The target is an addiction module toxin of the HicA family, from an unclassified Candidatus Melainabacteria organism. The site is mostly a stretch of beta strands and adjoining loops, mixing hydrophobic side chains, glycines and several arginines.

The target sequence, possibly one domain of the protein: MTSIEKLTNKILNNQNDVKINELIKFMEYHGFTYRIGSKGHYIFRKGEKRVGAAVDHPSKRVKSFYVKDCIKMIQEK

The starting binder, an antibody Fv: VH: EVQLVESGGGLVKPGGSLRLSCAASGYIISDDVTHWVRQAPGKGLEWIGYIFDFLDPTHYNEKFKTRFTISVDKAKNSAYLQMNSLRAEDTAVYYCTRLADDGFDFGYWGQGTLVTVSS VL: DIQMTQSPSSLSASVGDRVTITCRASEDIYKELAWYQQKPGKVPKLLIYDASTLETGVPSRFSGTGSGTDYTLTISSLQPEDVATYFCQQSLGRTDTFGQGTKLEIK

Predicted complex (target, then binder):
Amino acid sequence: MTSIEKLTNKILNNQNDVKINELIKFMEYHGFTYRIGSKGHYIFRKGEKRVGAAVDHPSKRVKSFYVKDCIKMIQEK
Amino acid sequence: EVQLVESGGGLVKPGGSLRLSCAASGYIISDDVTHWVRQAPGKGLEWIGYIFDFLDPTHYNEKFKTRFTISVDKAKNSAYLQMNSLRAEDTAVYYCTRLADDGFDFGYWGQGTLVTVSS
Amino acid sequence: DIQMTQSPSSLSASVGDRVTITCRASEDIYKELAWYQQKPGKVPKLLIYDASTLETGVPSRFSGTGSGTDYTLTISSLQPEDVATYFCQQSLGRTDTFGQGTKLEIK
Repeated sequence: MTSIEKLTNKILNNQNDVKINELIKFMEYHGFTYRIGSKGHYIFRKGEKRVGAAVDHPSKRVKSFYVKDCIKMIQEK
Repeated sequence: EVQLVESGGGLVKPGGSLRLSCAASGYIISDDVTHWVRQAPGKGLEWIGYIFDFLDPTHYNEKFKTRFTISVDKAKNSAYLQMNSLRAEDTAVYYCTRLADDGFDFGYWGQGTLVTVSS
Repeated sequence: DIQMTQSPSSLSASVGDRVTITCRASEDIYKELAWYQQKPGKVPKLLIYDASTLETGVPSRFSGTGSGTDYTLTISSLQPEDVATYFCQQSLGRTDTFGQGTKLEIK
């Protein structure tokens, strides 16, 4: 199992324990790039698709609703 | 009130080094992204890079990556631009900027500090 | 890197004229474009973001349009205080690129 396959399984199965560096790798694998916006929010984009994620700086975690937003954006037609 | 104040500019000889400071007030500098932008006299704006004091903290315009380093000092609520191997074409006003609230465009600018590279 | 090309480089117009400044990106930037105004001796000021959205406090005579690679800043009726250099900026991804600027003067 490749490192991206392990990461995908983790994110899809446990959206409460996702760190921002893991989310970045996941989103980049799906063709997104990122920019760091105001207050350190991460903004992912691919063409017209745009989705943001705030990060808890001490834990480096992303709240599950942002992870869900990112998954939804990847799946959006 | 959000304010950015640059300092440390001046006259320096080619091949020299200079460190610019960006003192922030009205917010915690390490909680946000700080960009450096320069403007040569009578010319346009040129993006240098940014720092966000988190994980992989810096990203640079490739033109400057080998000579310029951006850093932050949380205790002094300040960012710095270290410039090495300076050339005449580095003569410019240097700005630090912060992004607009809830955005990623440059909403807050310092007054700038002039660097002159001349023999 | 994405290159941004502004035209014209300089422009002279009369009070009341409609002024148009264009900016072309070397690739699609998906409306991730800002316009800045820099009055003589002043720091740049954000006017428009997301290609067409006015920043708070910007007069309604300023407008932006465009998509893909081609973007336009319009001043519907030039005022004396609009003497400035105008810059476009792309913000797609983690790098930023400015246009070379358009210097606007009153005849």

Binder residues are marked HC (heavy chain) or LC (light chain) and numbered sequentially along each chain; unmarked residues are the target's. All structures and binding effects are computed estimates, untested by experiment. Each design is built on, and compared with, the best so far: the incumbent.

If we make HC F52H/L99D with LC Y30K, do we lose affinity? Prediction: yes, it falls sharply. HC F52 lay against I36 and G40, HC L99 against G37, and LC Y30 against G47 and E48. The variant has no reliable placement. Polar replacements may suit these packing roles poorly, but we cannot single one out.

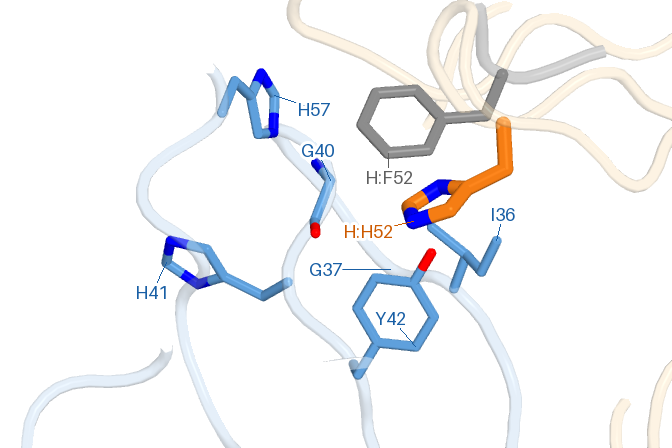
HC F52H overlaid on the incumbent's pose near I36, G40 and H57, with the old side chain gray, the new one orange and target residues blue. Each close-up shows one of several predicted models, with close polar atoms joined by dashes; the text follows the consensus of the predictions, so the two can differ.

What does HC L99F do to affinity? Prediction: affinity decreases. The leucine in CDR-H3 rested on G37. A rigid ring may be harder to fit in these surroundings, though the modeled complex is too uncertain to show why.

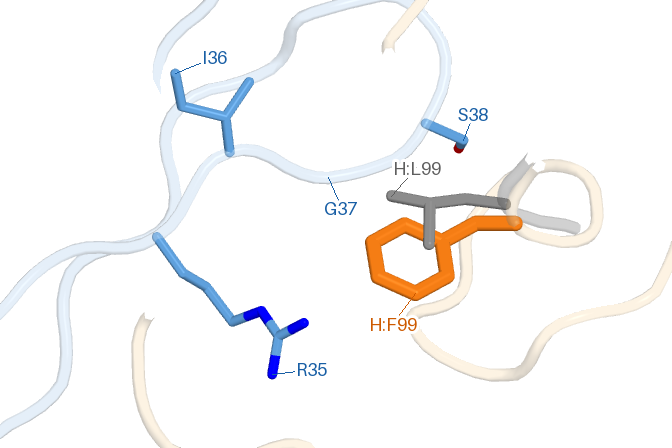
HC L99F beside target I36, G37 and S38.

Is HC Y50R a gain, a loss or neutral for binding? Prediction: a large loss. This CDR-H2 tyrosine covered I36. No dependable pose emerges, but a flexible, charged arginine is plausibly a poor partner for that hydrophobic side chain.

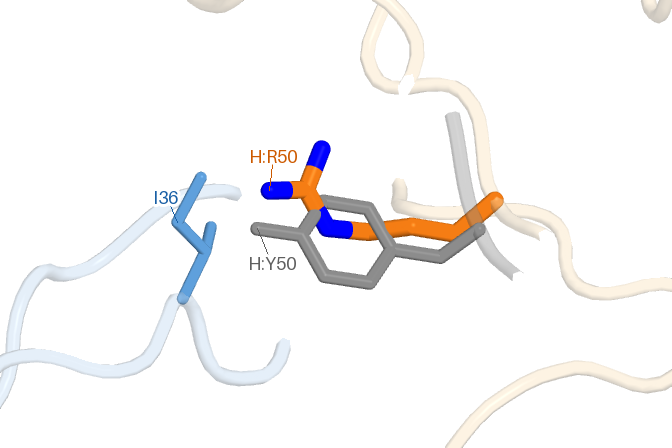
HC Y50R beside target I36.

Is HC F52G a stronger or weaker binder than the incumbent? Prediction: neither, about on par. Removing the ring gives up its contacts with I36 and G40, while new hydrogen bonds link HC D56 to Y34 and the CDR-H3 backbone to S38. These may compensate. The edit is not kept.

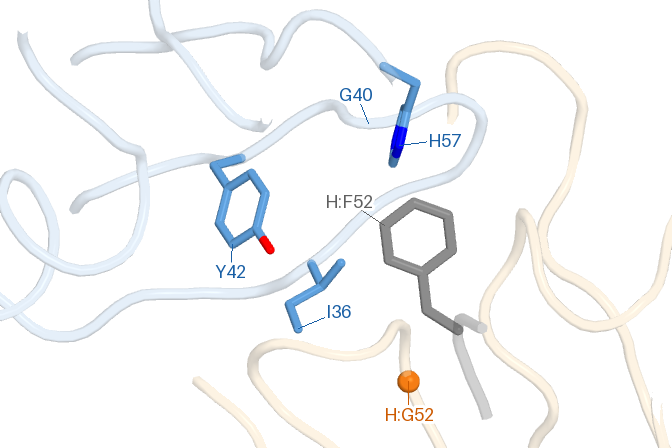
HC F52G near target I36, G40 and H57.

Does HC F52Y/L99F with LC D96Y bind more tightly than the incumbent? Prediction: yes, and all three edits carry forward. HC Y52 retains the packing on I36 and G40 and adds a hydrogen bond to H57. HC F99 reaches S38 as well as G37, while LC Y96 gives up a salt bridge to R35. HC L99F hurt on its own, so its effect either depends on context or is outweighed here.

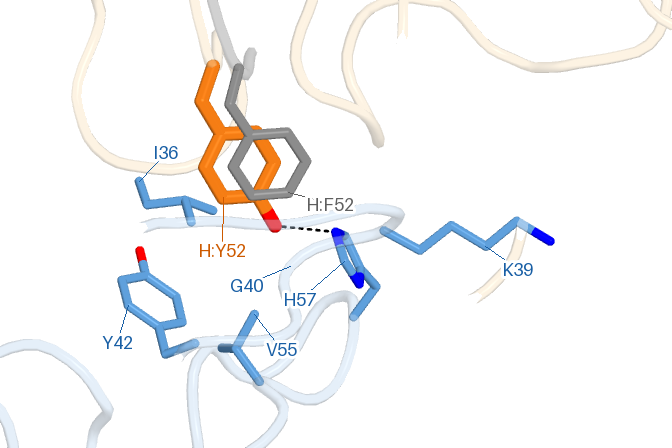
HC F52Y among target I36, G40 and H57.

If we make HC F106L, do we lose affinity? Prediction: no, we gain it, and this becomes the incumbent. Neither side chain keeps steady contact with the target, so the effect is presumably indirect. A smaller residue may let CDR-H3 settle differently: HC F99 now also meets I36, although LC L92 loses its packing against R45.

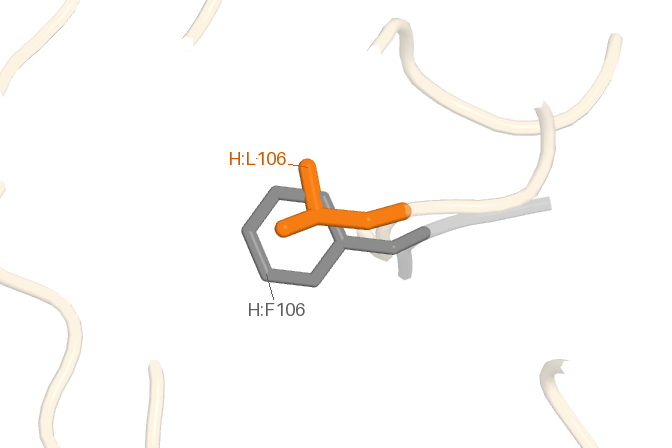
HC F106L, with no target residue close enough to draw.

How does HC D32T with LC Y96Q affect affinity? Prediction: it decreases. HC D32 hydrogen-bonded to the backbone of K39, which threonine only grazes. LC Q96 loses the tyrosine's faint contact with I36, and HC Y50 and HC F99 also come off I36. Either the missing bond or the thinner packing could be responsible.

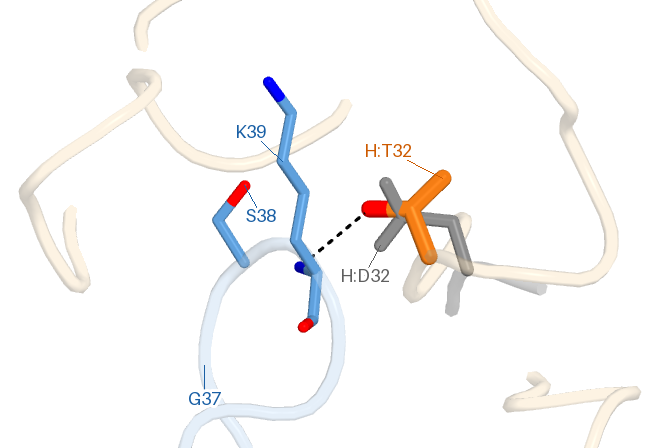
HC D32T near target G37, S38 and K39.

Does HC F104L count as a gain, a loss or neutral? Prediction: a loss. The phenylalanine spread across R35, I36, G37, H41, Y42 and I43, whereas leucine reaches only R35 and I43. Being hydrophobic seems insufficient here, as this face of the strands appears to suit a broad, flat ring.

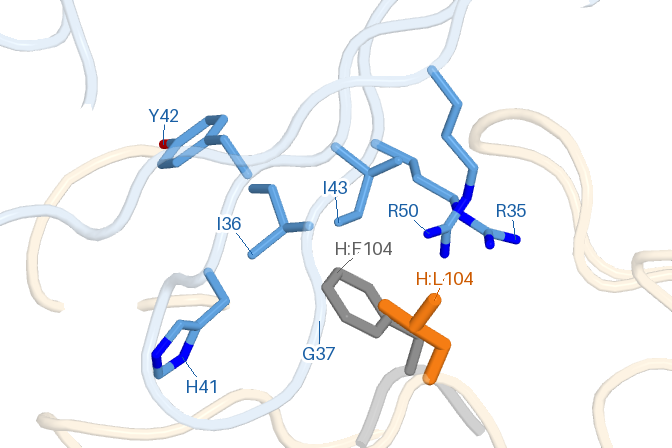
HC F104L over target R35, G37, H41 and I43.

Is HC F99S with LC G93D stronger or weaker than the incumbent? Prediction: much weaker. Serine removes the ring lying along I36, G37 and S38, and aspartate adds bulk and charge where glycine skimmed Y34 and R35. With no trustworthy pose, both remain suspects.

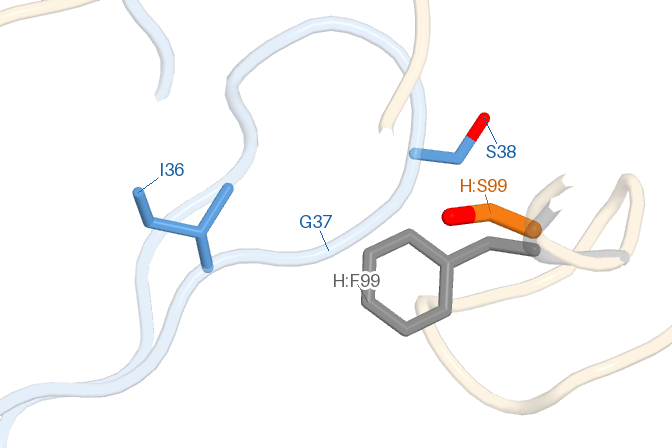
HC F99S overlaid on the incumbent's pose beside I36, G37 and S38.

Does LC Y30E/G93Y/R94W bind more tightly than the incumbent? Prediction: no, binding is far weaker. LC E30 forms a salt bridge with R45 but loses the tyrosine's packing on G47 and E48. LC W94 fails to keep the arginine's contact with Y34, and LC Y93 merely brushes T33 and R35. LC S91 also loses a hydrogen bond to R35. The new charge pair apparently cannot repay all this.

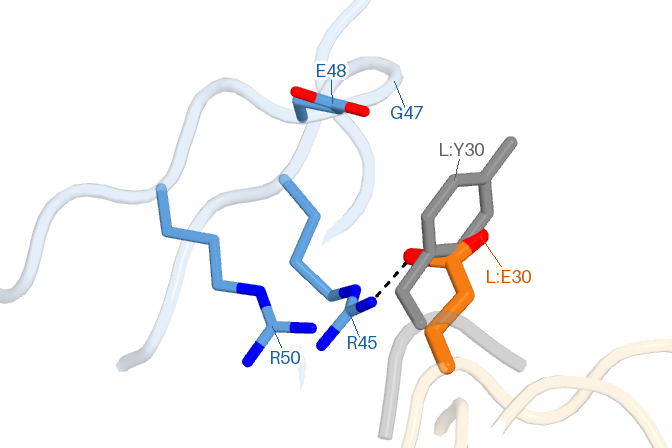
LC Y30E near target R45, G47 and E48.

If we make HC Y52L/A100N/F104Y, do we lose affinity? Prediction: yes, a great deal. Leucine cannot make the tyrosine's hydrogen bond to H57, asparagine adds bulk beside S38, and HC Y104 brings a hydroxyl into a closely packed patch. The variant cannot be placed with confidence, so these are only candidate causes.

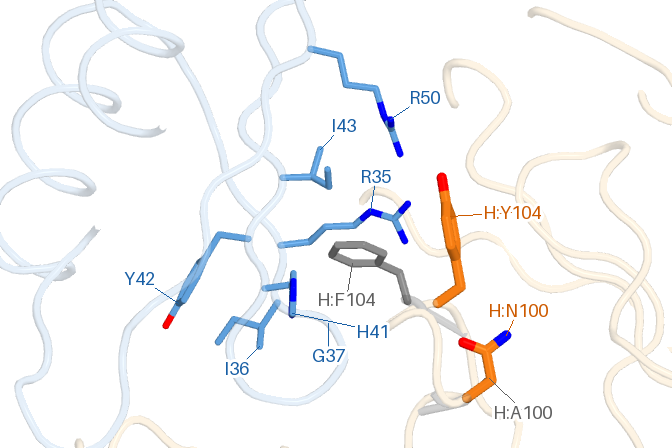
HC A100N/F104Y overlaid on the incumbent's pose near R35, G37 and I43.

Does HC D32Q/Y50D/F104V strengthen the binder's hold? Prediction: no, it gets much weaker. The original residues bonded to the K39 backbone, covered I36 and spanned the strands. The new arrangement is unresolved, but swapping two rings for short side chains probably strips away much of the packing.

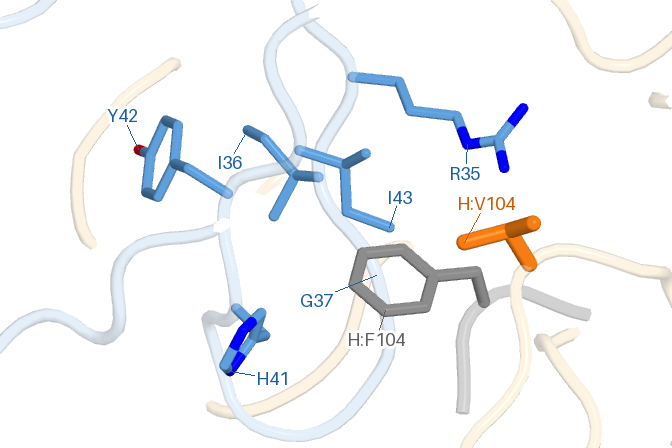
HC F104V over target R35, G37 and I43.

If we make LC Y30D, does affinity drop? Prediction: yes, steeply. The tyrosine lay across R45, G47 and E48. Aspartate might look like a partner for R45, but it offers little surface and could repel E48. No clear pose is available to check that reading.

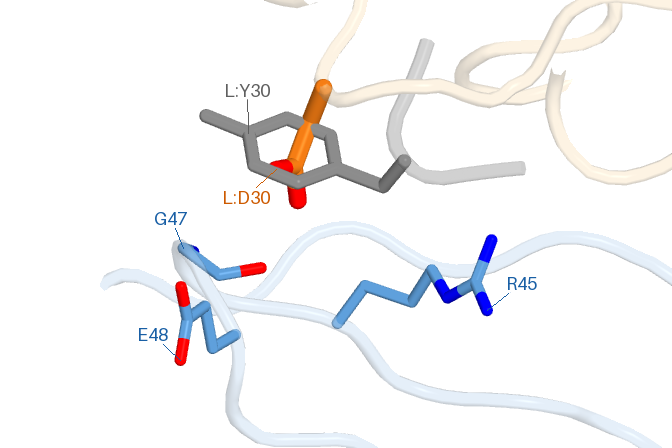
LC Y30D beside target R45, G47 and E48.

What happens to affinity with HC Y50T and LC D50S/G93L? Prediction: it decreases greatly. The edits remove a ring from I36, take away the charge behind LC D50's salt bridge to R35, and enlarge a glycine near Y34 and R35. Each could cost something, and the uncertain structure cannot separate them.

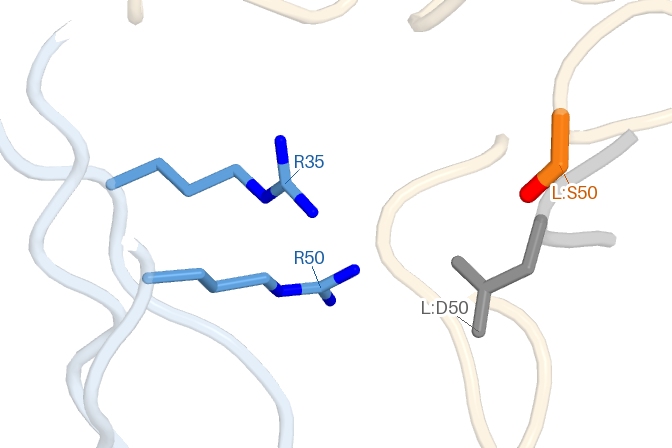
LC D50S near target R35 and R50.

Is HC F99M/G103A with LC Y30N a gain, a loss or neutral? Prediction: a heavy loss. Rings disappear from beside G37 and G47. HC G103 made a backbone-to-backbone hydrogen bond with S38, a close approach that even a methyl group might disturb. That is conjecture, since no convincing complex emerges.

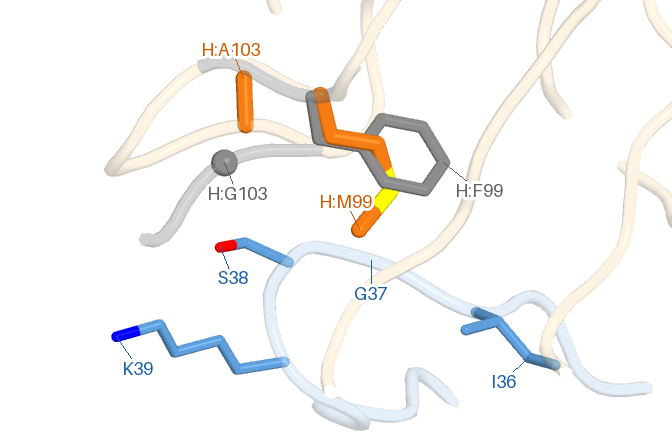
HC F99M/G103A overlaid on the incumbent's pose near I36, G37 and S38.

Is HC D53E/P57E a stronger or weaker binder than the incumbent? Prediction: stronger, and both edits are kept. HC P57 had no lasting target contact, but HC E57 rests against Y34 and hydrogen-bonds to both Y34 and Y42. A carboxylate is a natural acceptor for tyrosine hydroxyls. HC E53, like its predecessor, makes no steady contact, though it could contribute indirectly; neither edit is tested alone.

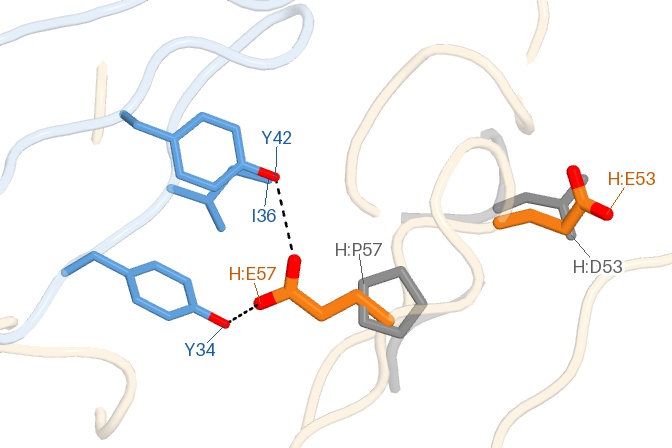
HC D53E/P57E with target Y34, I36 and Y42.

Does HC V33F with LC S91L bind more tightly than the incumbent? Prediction: no, far more weakly. HC V33 sat against I36, and LC S91 hydrogen-bonded to R35 through both backbone and side chain. Leucine lacks the hydroxyl, and both replacements may crowd the interface, though their positions cannot be modeled reliably.

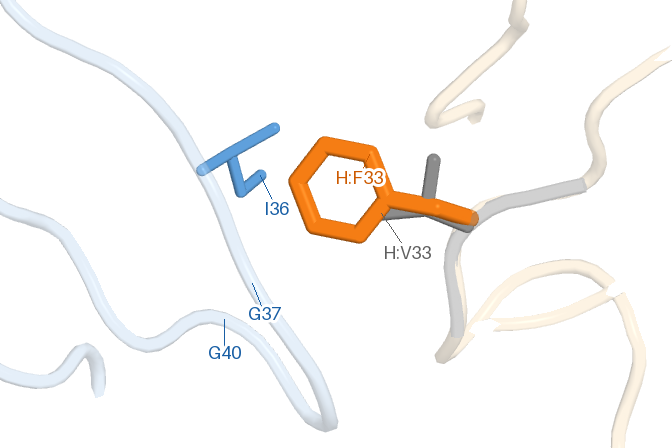
HC V33F overlaid on the incumbent's pose beside I36, G37 and G40.

Does HC D102L/F104P with LC L92Y strengthen the hold on the target? Prediction: no, it weakens severely. Of the phenylalanine's wide footprint, proline keeps only R35, and HC D32 lets go of K39. HC L102 just grazes S38, as the aspartate did. LC Y92 gains packing against R45, apparently too little to offset the losses.

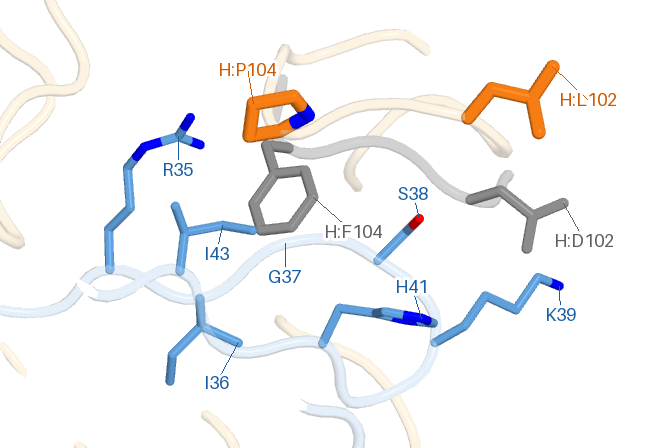
HC D102L/F104P near target R35, S38 and I43.

The best design overall carries HC F52Y/D53E/P57E/L99F/F106L and LC D96Y. Its interface is confidently modeled, and it is predicted to bind far better than the start.

Its sequence: VH: EVQLVESGGGLVKPGGSLRLSCAASGYIISDDVTHWVRQAPGKGLEWIGYIYEFLDETHYNEKFKTRFTISVDKAKNSAYLQMNSLRAEDTAVYYCTRFADDGFDLGYWGQGTLVTVSS VL: DIQMTQSPSSLSASVGDRVTITCRASEDIYKELAWYQQKPGKVPKLLIYDASTLETGVPSRFSGTGSGTDYTLTISSLQPEDVATYFCQQSLGRTYTFGQGTKLEIK

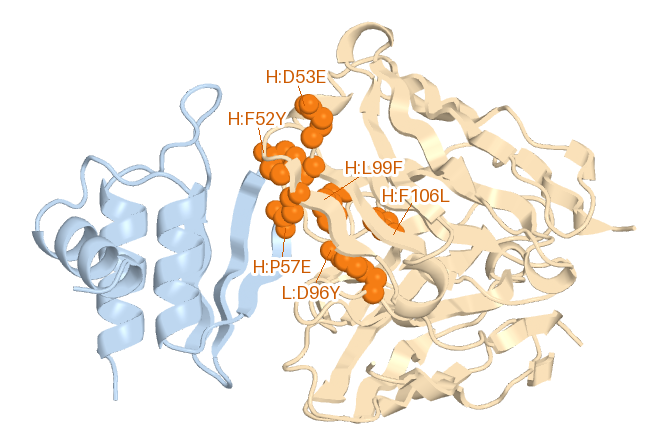
The final complex, with the target pale blue, the binder pale orange and side chains that differ from the start as orange spheres.

The predictions favor aromatic cover over this target's strands and loops. The clearest cases are HC F104 across the surface between R35 and I43, HC Y50 on I36, and LC Y30 along R45, G47 and E48. HC Y52 and HC F99 extend that cover, but the evidence is mixed: they arrive in a joint edit, glycine is tolerated at HC 52, and HC L99F alone is unfavorable. Away from the target, HC 106 does better as leucine than as phenylalanine.

Around the rings, the favored design places polar partners: HC D32 at the K39 backbone, HC G103 at the S38 backbone, and HC E57 at Y34 and Y42. LC E32, LC D50 and LC S91 engage R35, with LC E32 also pairing with R45 and R50.

The predictions argue against shrinking HC F104 or trading HC Y50 or LC Y30 for a charge, even with an opposite charge nearby. They also suggest caution about enlarging HC V33, HC G103, LC S91 or LC G93, although those edits appear only in combinations.